Q: A loop tyrosine stands out among the arginine-rich helices of this site, on a lysozyme inhibitor LprI N-terminal domain-containing protein from Methylobacteriaceae.

The target is: MQTNRLAETEAVLARTDQAWRSEMTRLYGPDGVLRFGYSQEGRGADGTPVRRAYEARRHAVALWRHERRVEA

The starting nanobody is: QLQLVESGGGLVQPGGSLRLSCEASGFTVKDTFMYWYRQAPGKQRELVAFILSASLIHYADSVKGRFTISRDNAKNTVYLQMNSLRPEDTAIYYCAKEDLSGDDPHIYWGKGTPVTVSS

Co-folded model of the target and the binder:
């Protein structure tokens, strides 16, 4: 029996969000997300760890939003 | 049209409490990261808390145990309950919403609501 899909997507989202924030902090310092996270730097360049973290997080958000609407 | 309207700020003595509200329009708060940030005079804006769901909430270490973020989906409103306030909590508090719909991430800021903790 499938457990709660919404809870699963929330867990993935938490992990990917933390990963992306960690990459931004590693690259730009403790205020990296505030200063640069919501601009081109937050997306990252092709083939970089930031880009991979950004894409994983963006995908996790989309899946989580989908599960919330389907289960409404 | 997206709007974020904060309210509930004011002057309070140390040890006191305030409840901030952020009423959103143009989007649904339950479907996105909702943030509280604050900016003290002469300092950079800093994260206070965020909420994605009832089970996915984060607090900055400096406010953990004293502040509680919550939301009321029926009112499309996010709250920040601030207890045991200290002078260092004095700041303009901003509600914010993250947007990932474009090529770059973007954040939308509210106007801010000032909080002063002083005797």

How do they meet?

A: That tyrosine, target Tyr38, lies against the binder's CDR3 loop, while CDR1 and CDR2 meet the helices. Numbering is sequential along each chain. All structures and outcomes here are a model's predictions, plausible but unverified by measurement.

Q: Binder Ser101, in CDR3, grazes target Arg58. Tell me whether Ser101Asp affects binding.

A: It seems to: predicted binding improves, and this becomes the template, the best design so far and the basis for further mutations. Asp101 makes a backbone hydrogen bond with target Arg58 and a salt bridge with Arg65, so complementary charge probably helps.

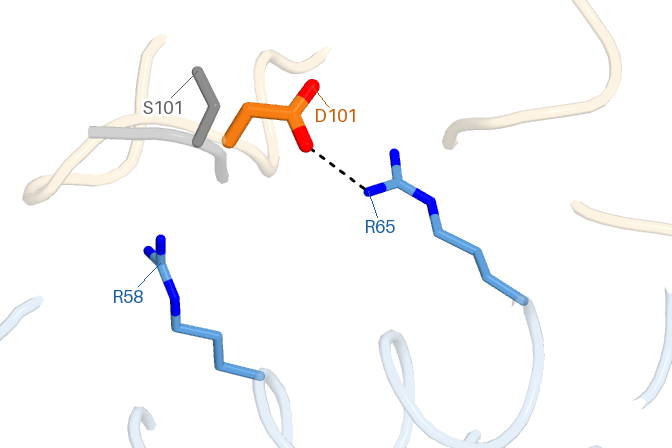
Ser101Asp beside target Arg58 and Arg65, with the old side chain gray, the new orange and target residues blue. In every panel, a dashed line is a polar contact in that particular model; only those that persist from model to model count as bonds in the text.

Q: Binder Gly102 has a backbone hydrogen bond with target Arg58. Does Gly102Gln make a better binder?

A: No, it's predicted to be no different, so the template stays. The backbone bond persists, and the added side chain apparently offers little.

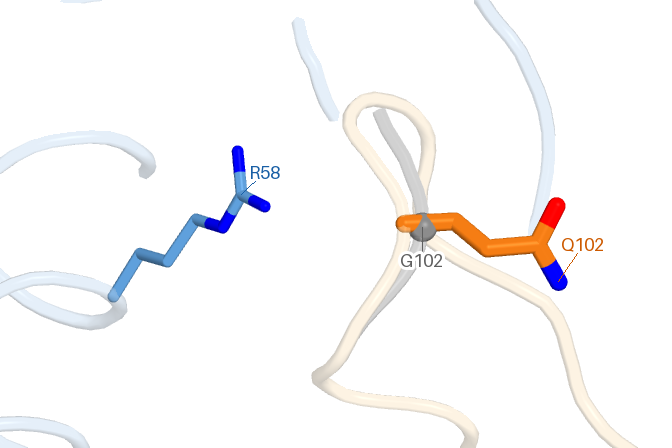
Gly102Gln beside target Arg58.

Q: Binder Thr32, in CDR1, only brushes target Arg65. Does Thr32Tyr do anything to binding at all?

A: Yes, it strengthens predicted binding and joins the template. The tyrosine also just brushes Arg65, so direct contact doesn't explain the gain. Adjustments elsewhere may contribute: binder Tyr37 replaces Tyr35 in hydrogen bonding to target Tyr38, and binder Ser53 meets target Trp64.

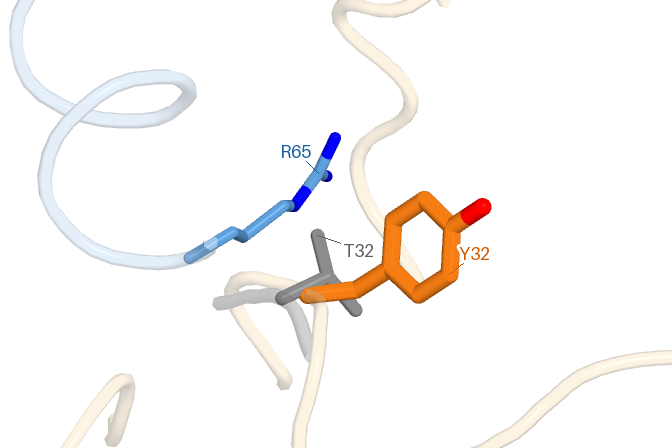
Thr32Tyr beside target Arg65.

Q: Binder His106, in CDR3, hardly reaches target Tyr38. Is His106Arg likely to strengthen binding?

A: No, it's predicted to be neutral and isn't kept. Arginine makes equally little contact, suggesting a peripheral position.

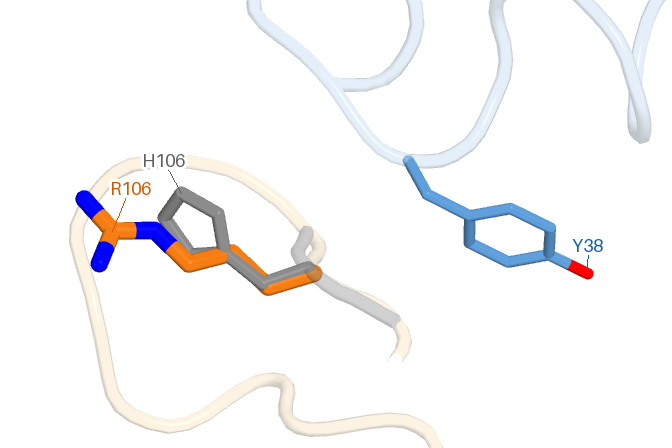
His106Arg beside target Tyr38.

Q: Binder Asp31 forms salt bridges with target Arg68 and Arg69 and a backbone hydrogen bond with Arg65. Binder Leu100 has a backbone bond with target Arg58. Do Asp31Gly and Leu100Gly together make the binder stickier?

A: No, far less sticky in the prediction, with no reliable placement on the target. Lost charge pairing and floppier loops could both contribute.

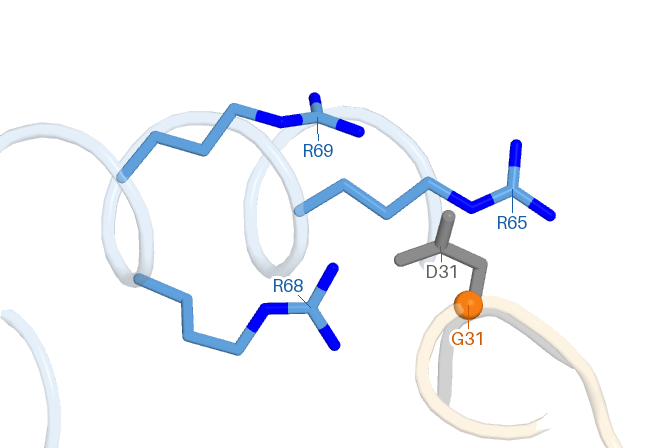
Asp31Gly, laid onto the earlier design's pose, with target Arg65, Arg68 and Arg69.

Q: Binder Glu98, in CDR3, rests on target Tyr38 and pairs with Arg57, while binder Asp101 engages target Arg58 and Arg65. For Glu98Leu with Asp101Gly, which way does binding move?

A: Steeply downward, as modelled. No dependable bound arrangement emerges. Removing acids that face arginines is a plausible cause, though this round cannot apportion blame.

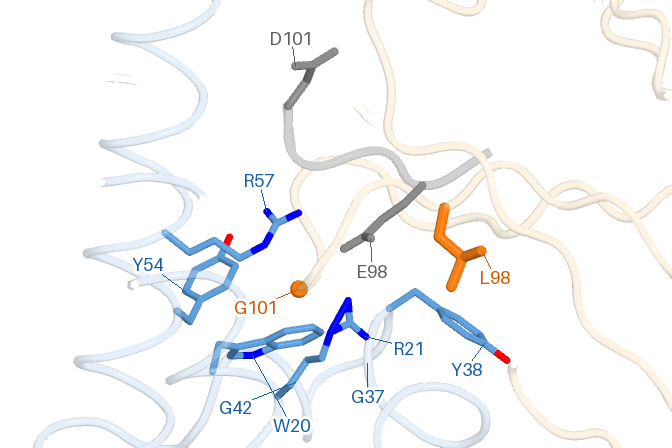
Glu98Leu and Asp101Gly, with target residues including Tyr38, Tyr54 and Arg57.

Q: Binder Ile107, like Glu98, lies against target Tyr38. Tell me whether Glu98Trp with Ile107Arg affects binding.

A: It seems to: predicted binding weakens greatly, and the binder's position is uncertain. Losing an acid while adding a positive charge probably suits this basic surface poorly.

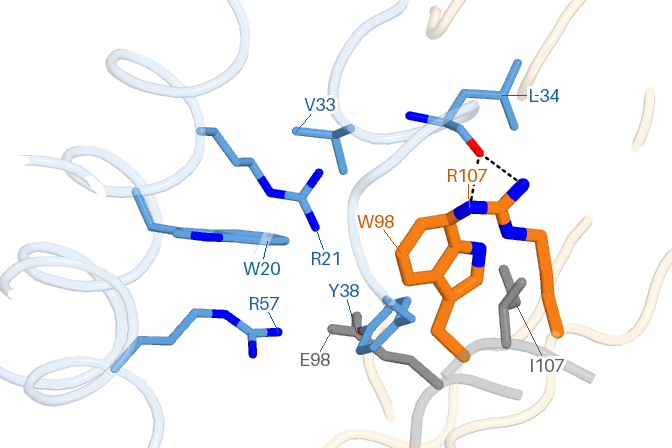
Glu98Trp and Ile107Arg, with target residues including Leu34, Tyr38 and Arg57.

Q: Binder Phe50, in CDR2, sits against target Arg21. Does Phe50Trp make a better binder?

A: No, a worse one by prediction. Tryptophan holds no stable target contact. Aromatic rings often stack well on arginine, but this larger one may not fit.

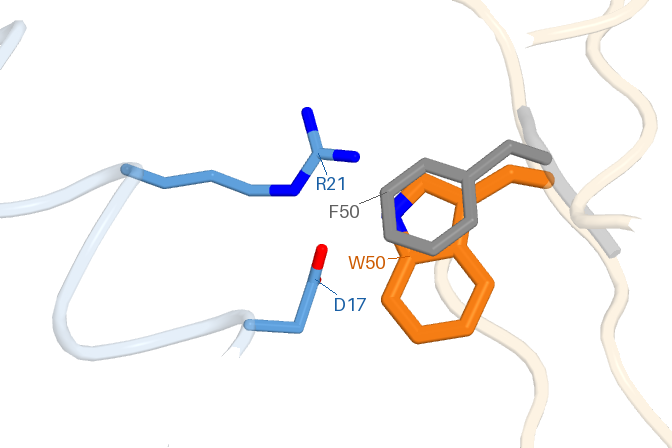
Phe50Trp beside target Asp17 and Arg21.

Q: Returning to the binder's glutamate against target Tyr38 and Arg57, does Glu98Trp alone do anything to binding?

A: Yes, it weakens predicted binding severely, even without Ile107Arg. The binder shifts, and tryptophan lies against target Val33, Leu34 and Tyr38. That packing apparently cannot replace the salt bridge.

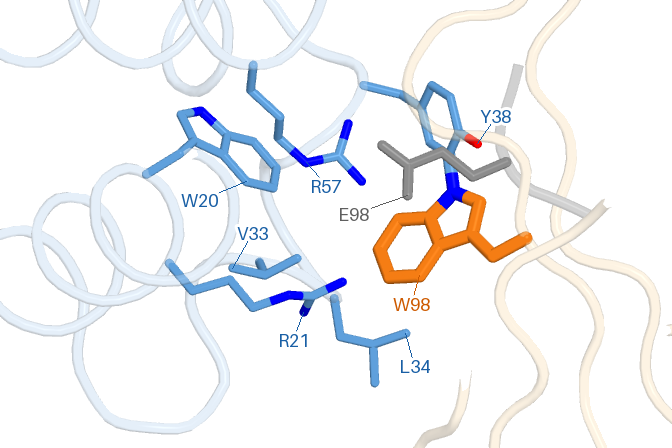
Glu98Trp, with target residues including Val33, Leu34, Tyr38 and Arg57.

Q: Binder Tyr32 skims target Arg65. Is Tyr32Gln likely to strengthen binding?

A: No, it's expected to be neutral, so tyrosine stays. Glutamine hydrogen bonds to Arg65, but binder Lys30 and Asp31 lose bonds to target Arg68, perhaps cancelling the benefit. A ring seems unnecessary here.

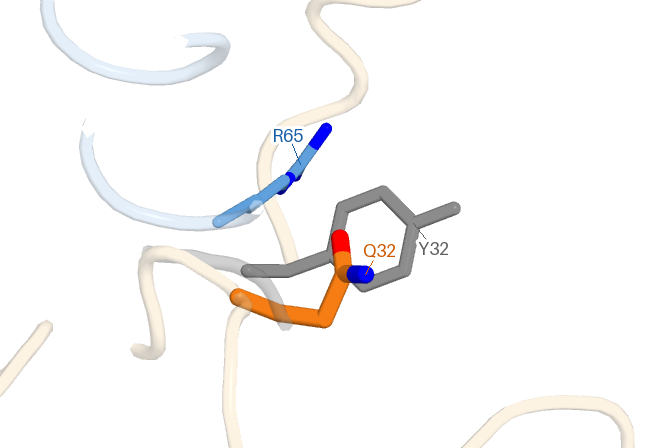
Tyr32Gln beside target Arg65.

Q: Binder Lys30 and Leu100 have backbone hydrogen bonds with target Arg68 and Arg58, respectively. Do Lys30Ser and Leu100Ile make the binder stickier?

A: Yes, stickier as modelled, and both enter the template. Those bonds remain, and Ile100 nestles against target Tyr54, Arg58 and Val61. Serine removes a positive charge near target Arg68. Closer packing, less repulsion or both could explain the gain.

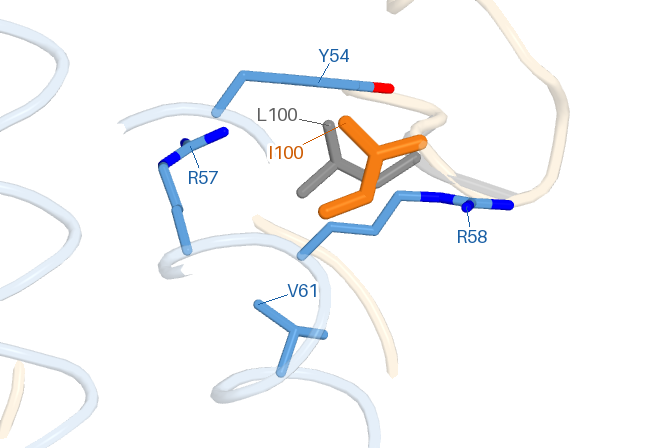
Leu100Ile among target Tyr54, Arg57, Arg58 and Val61.

Q: Binder Phe50 still leans on target Arg21. For Phe50Asn, indicate the direction of any change in binding.

A: Downward: predicted binding deteriorates sharply. Asparagine scarcely reaches Arg21. Since tryptophan also loses this packing, phenylalanine seems to offer a suitable size and shape.

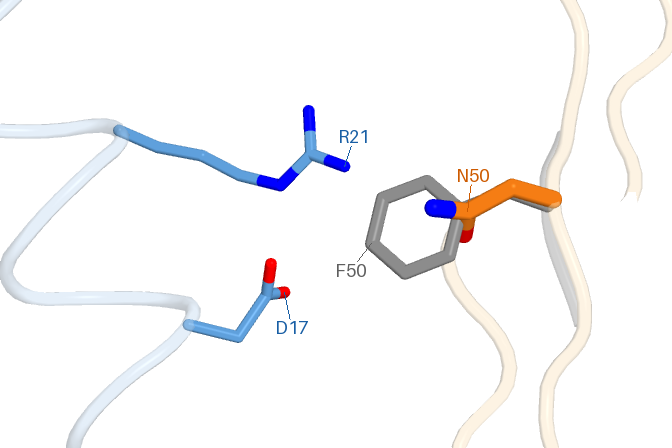
Phe50Asn beside target Asp17 and Arg21.

Q: Binder Glu98 retains its contacts with target Tyr38 and Arg57. Tell me whether Glu98Met affects binding.

A: It seems to: computed binding is much weaker. Methionine touches target Val33 instead. A flexible chain fares poorly here, as the bulky ring does, which points to the missing negative charge.

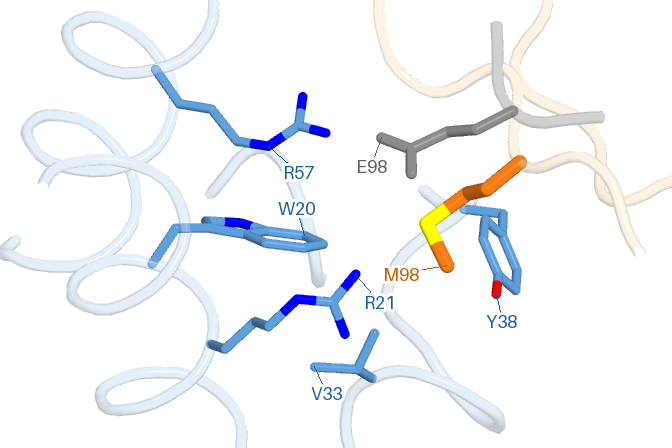
Glu98Met, with target residues including Val33, Tyr38 and Arg57.

Q: Binder Ile107 presses against target Tyr38. Does Ile107Thr make a better binder?

A: No, a far worse one in the prediction. Threonine still touches Tyr38, but binder Tyr37 loses its hydrogen bond to it. A smaller, more polar side chain probably covers the ring less well.

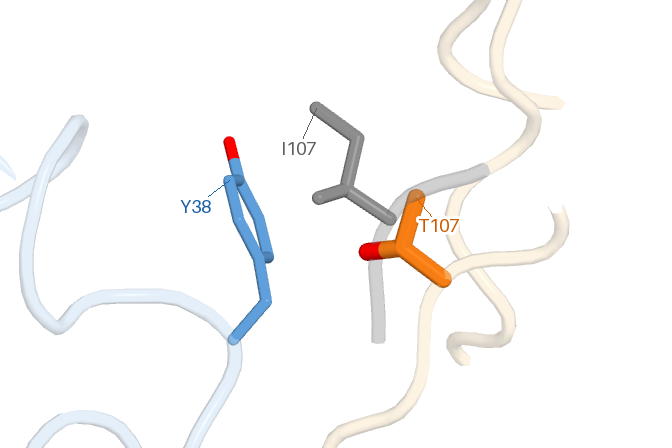
Ile107Thr beside target Tyr38.

Q: Binder Asp101 bonds with target Arg58 and pairs with Arg65. Does Asp101Arg do anything to binding?

A: Yes, it greatly weakens predicted binding. The new arginine lies against target Arg65, likely turning attraction into repulsion. That fits aspartate's advantage over neutral serine.

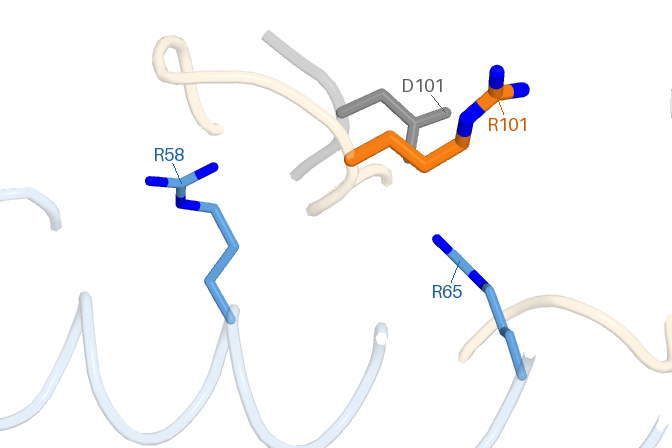
Asp101Arg beside target Arg58 and Arg65.

Q: Binder Ile100 contacts target Tyr54, Arg58 and Val61. Binder Pro105 fits against target Tyr38, Gly42, Arg43 and Tyr54, bonding backbone to backbone with Ser39. Is Ile100Leu with Pro105Asp likely to strengthen binding?

A: No, it's predicted to weaken it greatly. Leucine keeps the backbone bond with target Arg58 and touches Val61, while aspartate gains salt bridges with target Arg43 and Arg58. These may not repay the loss of proline's rigidity or isoleucine's packing, but neither mutation is isolated.

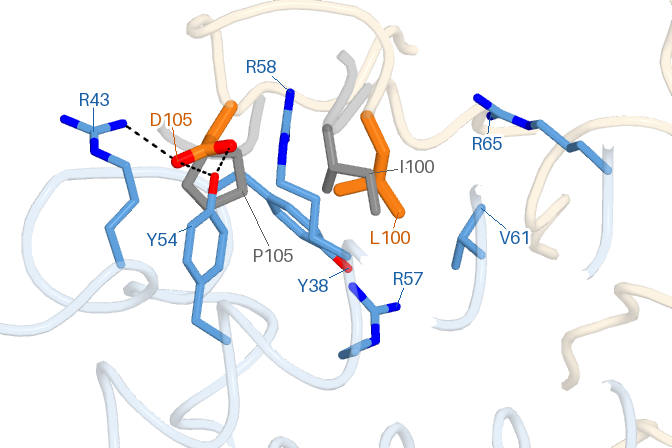
Pro105Asp and Ile100Leu, with target residues including Tyr38, Arg43, Tyr54 and Arg58.

Q: Binder Gly102 still has its backbone bond with target Arg58. Does Gly102Tyr make the binder stickier?

A: No, less sticky as computed. It keeps that bond and adds another with target Tyr54, so the contacts don't explain the decline. Glutamine's neutral result suggests that glycine itself isn't required.

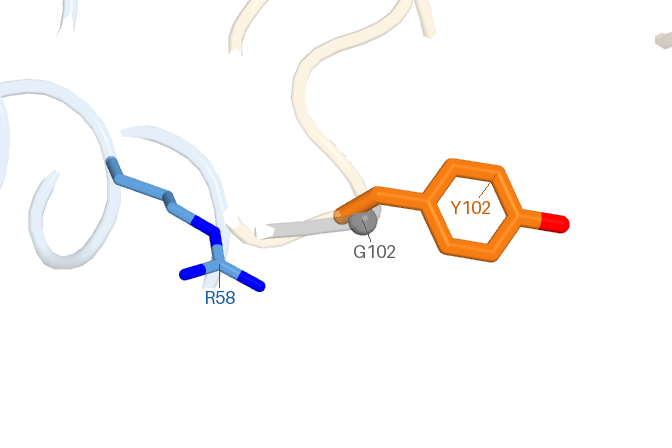
Gly102Tyr beside target Arg58.

Q: Binder Ser30 has a backbone bond with target Arg68, and binder Tyr32 grazes target Arg65. For Ser30Glu with Tyr32Trp, which way does binding go?

A: Downward: modelled binding deteriorates. Glutamate adds a salt bridge with Arg68, and tryptophan still makes little contact. Binder Ile100 loses its packing against target Tyr54, which may matter, but the responsible mutation is unclear.

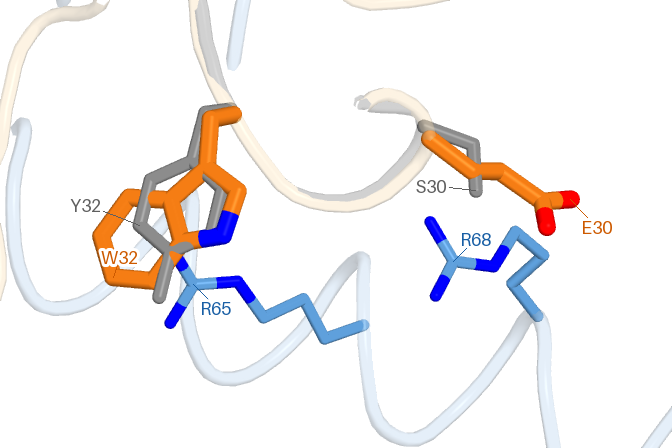
Ser30Glu and Tyr32Trp beside target Arg65 and Arg68.

Q: Binder Ser53, in CDR2, touches target Trp64. Tell me whether Ser53Leu affects binding.

A: It seems to: predicted binding weakens. Leucine contacts target Glu10 and Trp64, but binder Ser55 loses its hydrogen bond to Glu10, and binder Ser30 its bond to target Arg68. The added bulk may disturb these polar contacts.

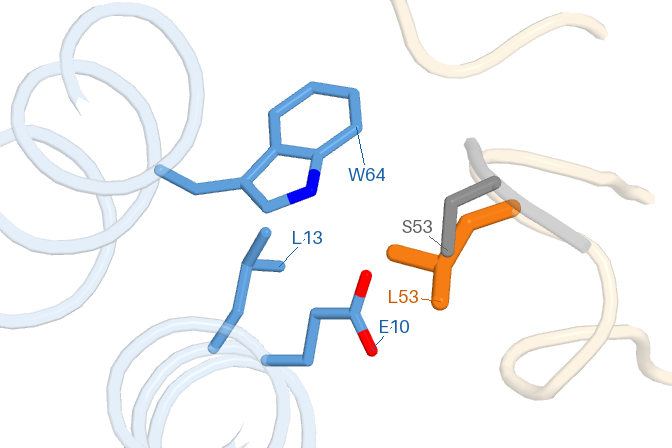
Ser53Leu beside target Glu10, Leu13 and Trp64.

Q: Which design ranks highest overall?

A: The template carrying Lys30Ser, Thr32Tyr, Leu100Ile and Ser101Asp, which is predicted to bind far better than the start.

Its sequence is: QLQLVESGGGLVQPGGSLRLSCEASGFTVSDYFMYWYRQAPGKQRELVAFILSASLIHYADSVKGRFTISRDNAKNTVYLQMNSLRPEDTAIYYCAKEDIDGDDPHIYWGKGTPVTVSS

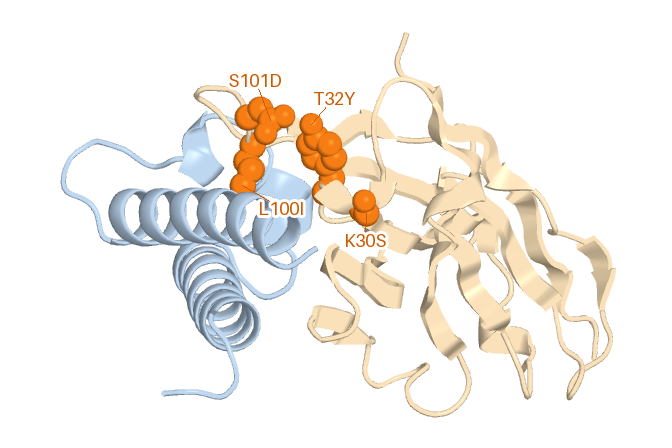
The whole final complex, with the target pale blue, the binder pale orange and side chains that differ from the start as orange spheres.

Q: What does this target want from a binder?

A: The predictions favor well-placed acids, especially binder Glu98 against target Arg57 and binder Asp101 against target Arg65. Binder Asp31, facing target Arg68 and Arg69, probably helps too, though it is never changed alone.

They also favor closely fitted nonpolar side chains: binder Phe50 on target Arg21, binder Ile107 on target Tyr38 and, less certainly, binder Ile100 and Pro105 around target Tyr54. Binder position 32 accepts tyrosine or glutamine, and 106 histidine or arginine.

They disfavor a hydrophobic residue at binder position 98, a positive one at 101, smaller polar ones at 50 and 107, and the bulk of tryptophan at 50, leucine at 53 or tyrosine at 102. Even on this arginine-rich surface, an extra salt bridge is no guarantee of better predicted binding.